A nanobody against a nuclear transport factor 2 family protein

A phenylalanine on one of the target's helices is our landmark, with small residues beside it, an aspartate close by and a hydrophobic patch a little farther off. The target is a nuclear transport factor 2 family protein from an unclassified Arenibacter, possibly just one domain of it, and the binder is a nanobody of 126 residues. Every structure and every change in binding here comes from a computer model judging predicted interfaces, not from measurement.

The target sequence: MKSRVDAFHMADTTLNSDGVVDLLWPEFIMLADGNYIAYDNVREGTKAFMASLESFDSEWKNVRIIPIGNNHAISSFIFTDSLVAKDGTISQSQGPNTFVWEKRDGIWKVIYGDVDHYPME

The starting nanobody: DVQLVESGGGLVQAGGSLRLSCAASGFTISDVYVYWGRQAPGKGREWVSGISAKTDKPAYASSVKGRFTISRDNAKNTLYLQMNNLKPEDTALYYCVKLPGSGDRISRLSFFSIYWGQGTQVTVSS

Here is the predicted structure of the unmutated complex.
């Protein structure tokens, strides 16, 4: 399970949008800053987001993994993201992230996410 | 209400040119990040080109850089994509996209709640 969390982080920091999407079950839904976002929007949004970037750095602190029986787990962390877009824009963000993982046929993928961003000036 | 209406697609021979238009209503196109995306038959959506509201700097996918030019006409509230030296691989439904809110901030979450139009078909014959 930890190796799948690390794979997600690697896919993010290498701008591997297919790698990120491959870590999601098709039923995935995310609560993001108060809005529910469906799998199709997350898939297409991730591809467009990463294609628009030159670089993406992400640091995950306080990573915790809590098993729930044999086929589910919760992961949580505080992310700090720094990006450089292809148009030269620089942006930073920070916040908590929680994923719920489900194992199907020996494969762990995410079925639910909760992401918020701390207020920034 | 936010609306995006694409036009200017069509059938063109390889090596030809087309200019796509995206007429925006319900918001000021110069206030937000906007981009062109495309979807080829049987494939996922692809980011093609975007333009920053604040810097007015364009950015392009590597597959179109040097051939496509994004621009906007703020007086007409319209985004353009000039496509030159078209290839069969450029065949796709082209659509314009507005990020949410009134800002130019690029973030992962801003790409999840986007507004897009119905698209305009570009078909490039060999």
């Amino acid at each position: 399970m930890k190796s799948r969390v690390d794979a997600f982080h690697m896919a993010d920091t290498t701008l591997n949008s297919d790698g990120v999407v491959d870590l999601l079950w098709p039923e995935f839904i995310m609560l993001a800053d108060g809005n529910y976002i469906a799998y199709d929007n997350v898939r297409e949004g991730t591809k467009a987001f990463m294609a628009s970037l030159e670089s993406f750095d992400s640091e995950w602190k306080n990573v915790r993994i809590i098993p729930i029986g044999n086929n589910h787990a919760i992961s949580s962390f505080i992310f700090t993201d720094s990006l450089v877009a292809k148009d030269g824009t620089i942006s930073q963000s920070q916040g908590p992230n929680t994923f719920v993982w489900e194992k199907r046929d020996g494969i762990w993928k995410v079925i639910y996410g909760d992401v918020d961003h701390y207020p920034m000036e | 209400d936010v609306q995006l209406v694409e036009s200017g697609g069509g059938l063109v021979q390889a090596g030809g040119s087309l200019r796509l238009s995206c007429a925006a209503s319900g918001f000021t196109i110069s206030d937000v990040y906007v981009y062109w995306g495309r979807q080829a038959p049987g494939k996922g959506r692809e980011w093609v080109s975007g333009i920053s509201a604040k810097t007015d700097k364009p950015a392009y996918a590597s597959s179109v850089k040097g051939r496509f030019t994004i621009s906007r006409d703020n007086a007409k509230n319209t985004l353009y994509l000039q496509m030159n030296n078209l290839k069969p691989e450029d065949t796709a439904l082209y659509y314009c996209v507005k990020l949410p809110g009134s800002g130019d901030r690029i973030s992962r979450l801003s790409f999840f709640s986007i507004y897009w139009g119905q698209g305009t078909q570009v078909t490039v014959s060999s």

We number each chain sequentially, with no antibody scheme. The landmark is target F49, and the binder's CDR3 gathers around it: I106, R108 and F111 all touch it, while F112 lies on the hydrophobic patch. Framework R45 meets target E44, framework W47 covers target A48, A51, S52 and K86, and CDR2 rests against target K86 and D87. Each candidate is built on the current lead and compared with it.

We begin with R to F at position 108, F to L at 111 and F to I at 112. Binder R108 forms a salt bridge with target D12 and leans on F49, F111 covers target G45, A48 and F49, and F112 touches target M30, I37, V42 and G45. Predicted binding is sharply reduced. The model cannot place this candidate reliably, perhaps because a charge pair and both original rings go at once.

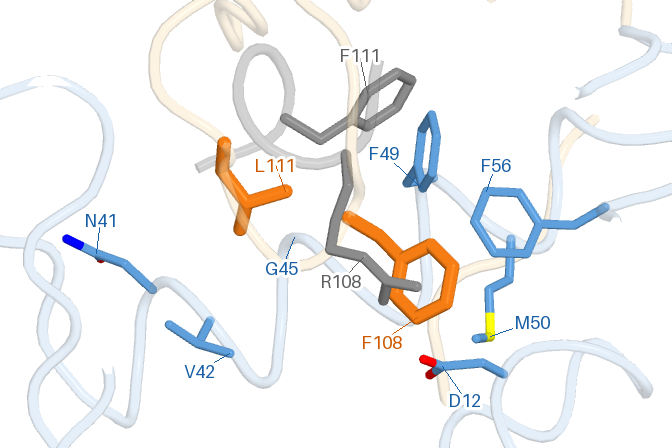
R to F at 108 and F to L at 111 near target D12, G45 and F49, with old side chains gray, new ones orange and target residues blue. Here and below, any dashes link polar atoms that lie close in one sampled model; the description keeps to bonds found in a majority of the models.

Next is R to S at position 108 alone, replacing the side chain that reaches target D12 and F49. Computed binding goes far down, and no dependable pose emerges. Serine is short and neutral, so the likely cost is both the charge pairing and the long stem that lies against the ring.

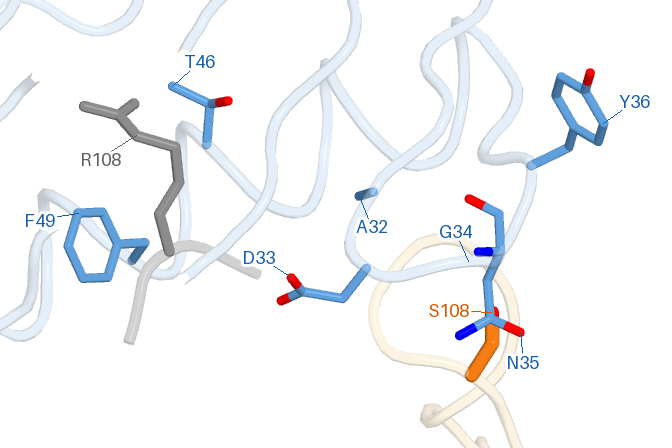
R to S at 108, overlaid on the earlier design's pose, near target D33, T46 and F49.

Now take R to T at position 105 with F to W at 112. Binder R105 only grazes target S91, Q92, S93 and M120, while F112 occupies the hydrophobic patch. The pair comes out ahead in the prediction and becomes the current lead. T105 has no lasting contact, but W112 keeps the old partners, adds target A32, and hydrogen bonds to T46 and through backbone to N41. Elsewhere, binder W116 picks up target E44 and L109 lets go of A32. A larger ring with a hydrogen bond donor plausibly suits a greasy patch with a polar rim, though the mutations are not tested separately.

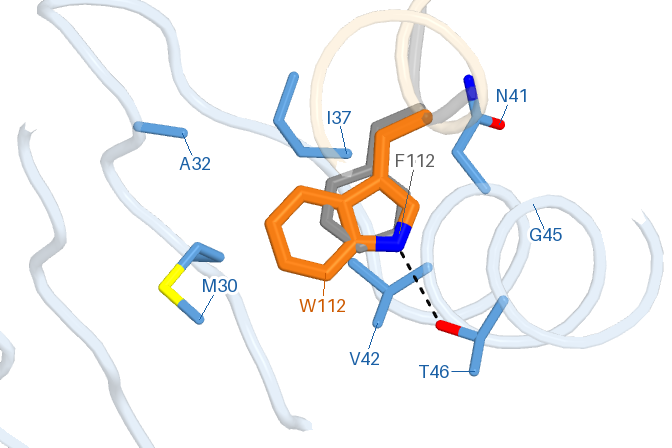
F to W at 112 among target M30, A32, I37, V42 and T46.

To that we add S to N at position 30, P to T at 58, S to T at 107 and L to A at 109. Binder S30 and P58 have no regular partner, S107 brushes target F49, and L109 rests on target D33. Predicted binding is improved, and we carry all four forward. T107 settles against target H117, T58 and A109 make only light contact, and N30 stays clear. Binder I106 gains target L83 and a backbone hydrogen bond to S91, and R108 gains F56, although W112 loses its bond to N41. CDR3 seems to sit better against the strands, but no single mutation can take the credit.

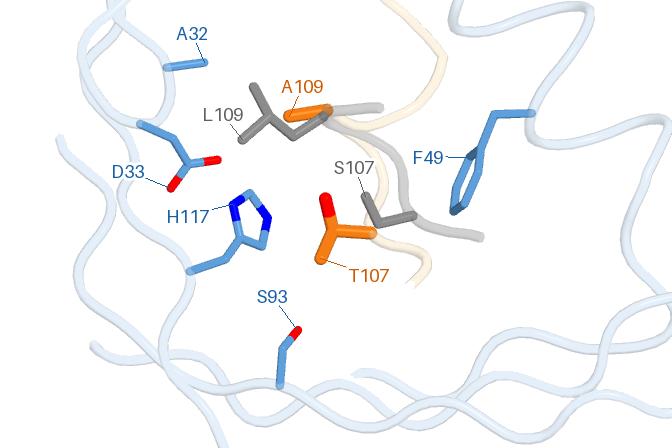
L to A at 109 and S to T at 107 beside target A32, D33, F49 and H117.

Consider Y to E at position 33, Y to R at 35, A to R at 59 and D to E at 104. Binder Y33 skims target S52 and D87, Y35 sits on A48, A59 fits against K86 and D87, and D104 has no steady partner. The predicted effect is strongly negative, with the pose left uncertain. Large charged groups may fit poorly where a ring and a methyl meet the target.

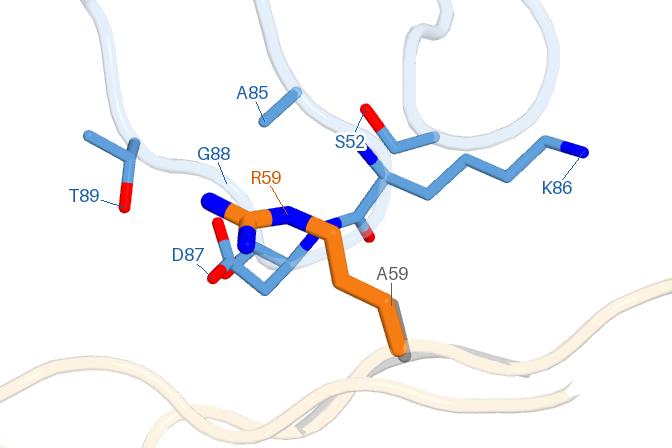
A to R at 59, overlaid on the earlier design's pose, near target K86 and D87.

Another candidate combines T to P at position 58, D to E at 104, W to Q at 112 and I to L at 114. Binder T58 and I114 lightly touch target D87 and N41 respectively, D104 is free, and W112 fills the hydrophobic patch and bonds to T46. It falls far behind in the prediction, and the model finds no convincing placement. One suspect is glutamine, which can hydrogen bond but lacks tryptophan's broad nonpolar face.

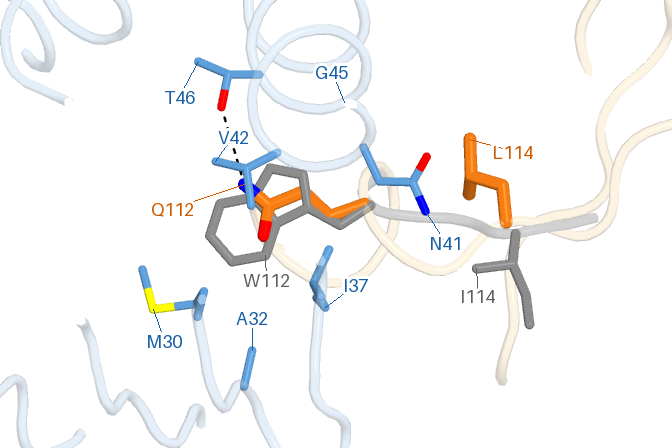
W to Q at 112 and I to L at 114 near target M30, I37, N41 and T46.

Then come Y to Q at position 35, T to S at 58 and T to P at 107, where the old residues lie on target A48, graze D87 and touch H117, respectively. Computed binding drops steeply, and the complex is unresolved. Losing the ring could matter, as could a proline constraining CDR3; we cannot separate them.

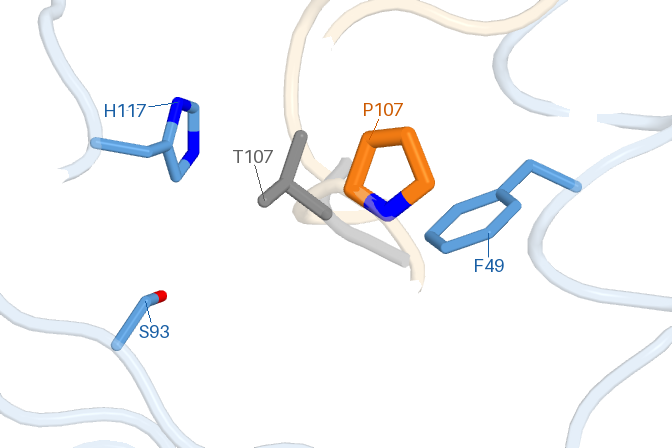
T to P at 107 near target F49, S93 and H117.

We turn to S to L at position 113, where the serine just brushes target N41. Predicted binding is greatly reduced. Yet the leucine finds target N35 and I37, and binder R45 gains a backbone hydrogen bond to E44, while R108 loses a salt bridge it has formed with target D81. The extra bulk may disturb the loop, but the contacts do not clearly explain so large a drop.

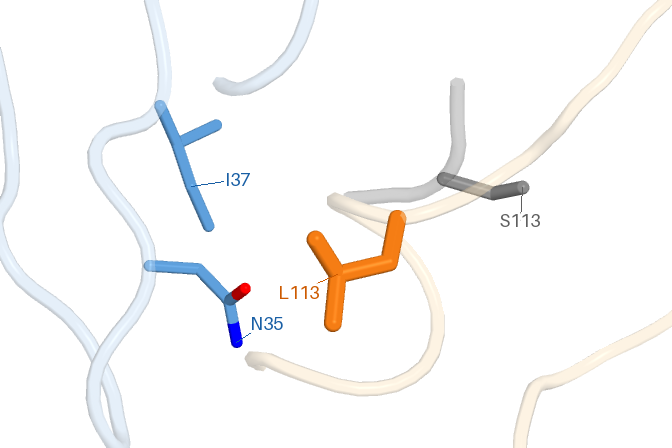
S to L at 113 beside target N35 and I37.

Now we pair G to F at position 103 with F to L at 111. Binder G103 grazes target T89, and F111 spans target G45, A48, F49 and S52. The predicted effect is heavily negative, leaving no trustworthy pose. Leucine may cover that flat helix surface less well than a ring, or the loop may need its flexible glycine.

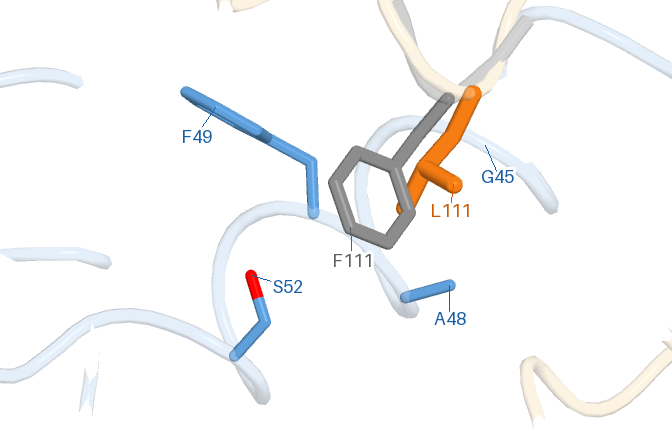
F to L at 111 against target G45, A48, F49 and S52.

The following candidate has Y to L at position 33, T to S at 107, A to Y at 109 and F to T at 111. Binder Y33 skims target S52 and D87, T107 touches H117, A109 is just within reach of A32, D33 and H117, and F111 covers the helix around F49. It comes out a long way behind in the prediction, without a settled placement. Threonine probably leaves the helix exposed, and tyrosine may crowd the space at 109.

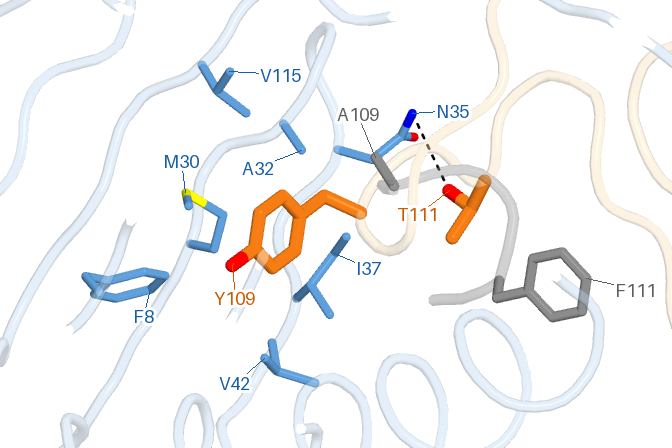
A to Y at 109 and F to T at 111 near target F8, M30, A32 and I37.

What about V to T at position 34, a CDR1 residue with no lasting target contact? Computed binding goes up, and this becomes the current lead. The threonine does not engage the target either, and binder R108 loses its bridge to D81, so the contacts do not explain the gain. That bridge, at least, appears dispensable.

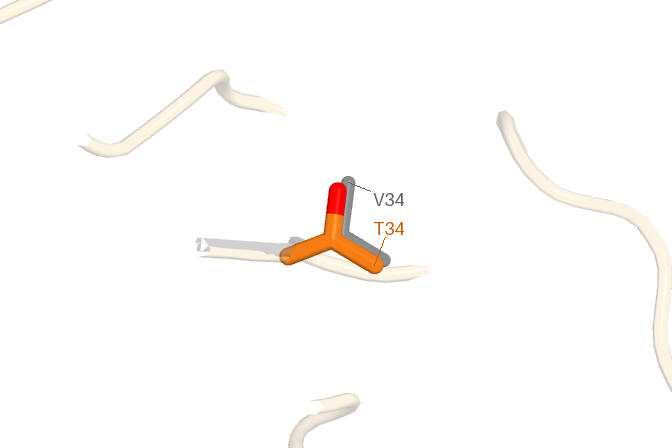
V to T at 34, with no target residue close enough to be drawn.

Next door we try Y to R at position 35 by itself, replacing the ring on target A48. Predicted binding is reduced by a wide margin, and the pose becomes doubtful. This mutation is enough alone, probably because a flexible charged chain is a poor cover for an alanine methyl.

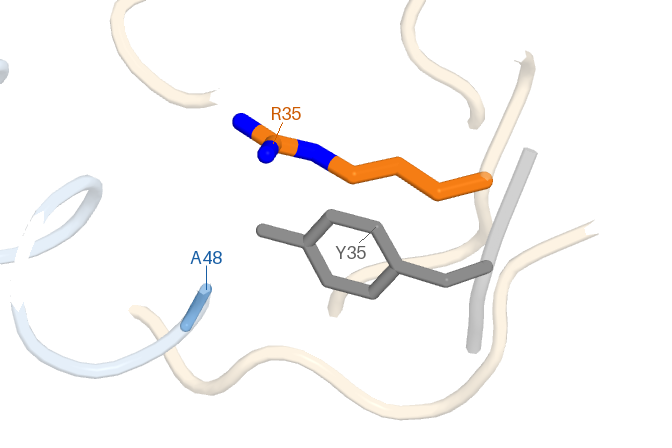
Y to R at 35 beside target A48.

Back in CDR3 we make T to Q at position 105, where threonine lightly touches target S91. Predicted binding is essentially unchanged, so we keep the threonine. Glutamine rests on S91 and hydrogen bonds to the backbone of target I90, but binder I106 loses F49. The gain and loss may simply cancel.

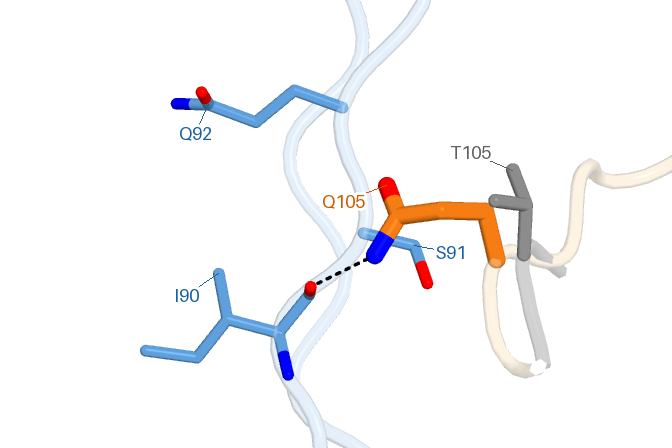
T to Q at 105 alongside target I90, S91 and Q92.

Here are S to R at position 52, K to Y at 57, T to D at 107 and R to T at 108. Binder S52 grazes target D87, K57 rests against it, T107 touches H117, and R108 pairs with D12 while lying on F49 and F56. Computed binding goes down sharply, with no reliable arrangement. Removing the arginine is the likeliest cause, given the serine result, though the others may contribute.

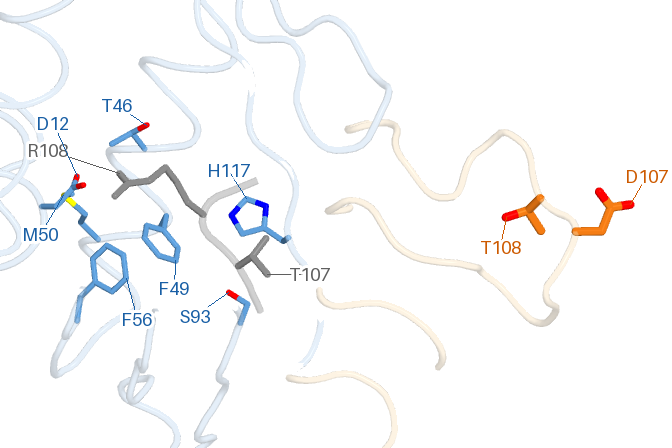
R to T at 108 and T to D at 107, overlaid on the earlier design's pose, near target D12, F49, F56 and H117.

We move on to Y to K at position 33, T to H at 107, F to I at 111 and W to Y at 112. Binder Y33 skims target S52 and D87, T107 meets H117, and the two CDR3 rings cover the helix and the hydrophobic patch. The predicted effect is severely negative, and the model cannot dock the candidate with confidence. Shrinking both neighbors may strip too much nonpolar surface, but tyrosine at 112 is not judged alone.

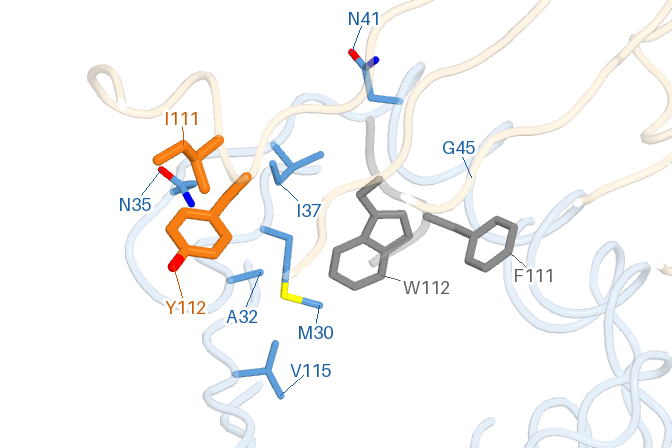
W to Y at 112 and F to I at 111, overlaid on the earlier design's pose, near target M30, A32, I37 and G45.

Take now S to N at position 52, T to S at 55 and I to A at 114. Binder S52 brushes target D87, T55 has no regular partner, and I114 brushes target N41. This candidate comes out ahead in the prediction and takes over as the current lead. N52 lightly touches target D87 and T89, while S55 and A114 stay clear. Binder R45 regains its backbone hydrogen bond to target E44, and W116 leaves E44. These small shifts give no clear cause.

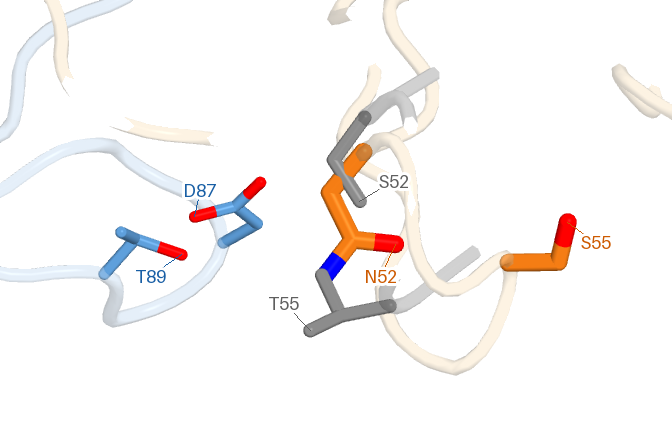
S to N at 52 and T to S at 55 near target D87 and T89.

That candidate is the best overall, with a confidently modelled interface and predicted binding far above the start. It carries binder N30, T34, N52, S55, T58, T105, T107, A109, W112 and A114.

Its sequence: DVQLVESGGGLVQAGGSLRLSCAASGFTINDVYTYWGRQAPGKGREWVSGINAKSDKTAYASSVKGRFTISRDNAKNTLYLQMNNLKPEDTALYYCVKLPGSGDTITRASFWSAYWGQGTQVTVSS

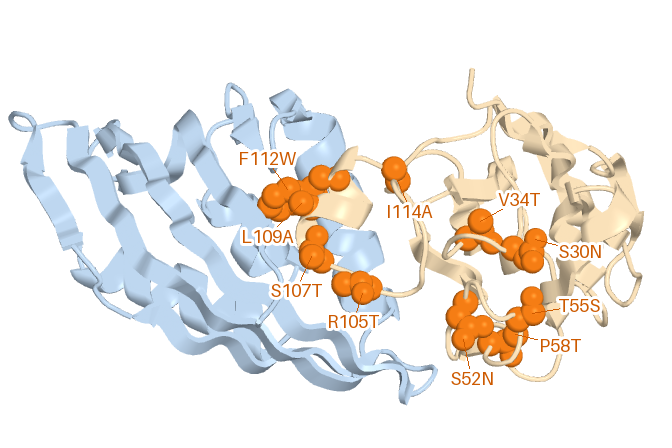
The whole final complex, with the target pale blue, the binder pale orange and side chains that differ from the start as orange spheres.

So what does this target want? The predictions favor a long, positive side chain at binder position 108, where arginine lies on target F49 and F56 and pairs with D12 and, in the final model, D81. They favor tyrosine at 35 over target A48, phenylalanine at 111 along the helix, and tryptophan at 112, covering target M30, A32, I37, V42 and G45 while hydrogen bonding to T46 and the V42 backbone. The evidence for 111 and 112 comes only from combined mutations.

Around that core, the favored design has I106 on target F49, T107 on H117 and small residues at 109 and 114. It keeps K57 and A59 against the target loop at D87, and framework R45 and W47, which are never varied, on the helix. The predictions argue against shortening 108, putting arginine at 35 or leucine at 113, and, less directly, giving up the rings at 111 and 112. Added contacts at the rim do not by themselves raise predicted binding.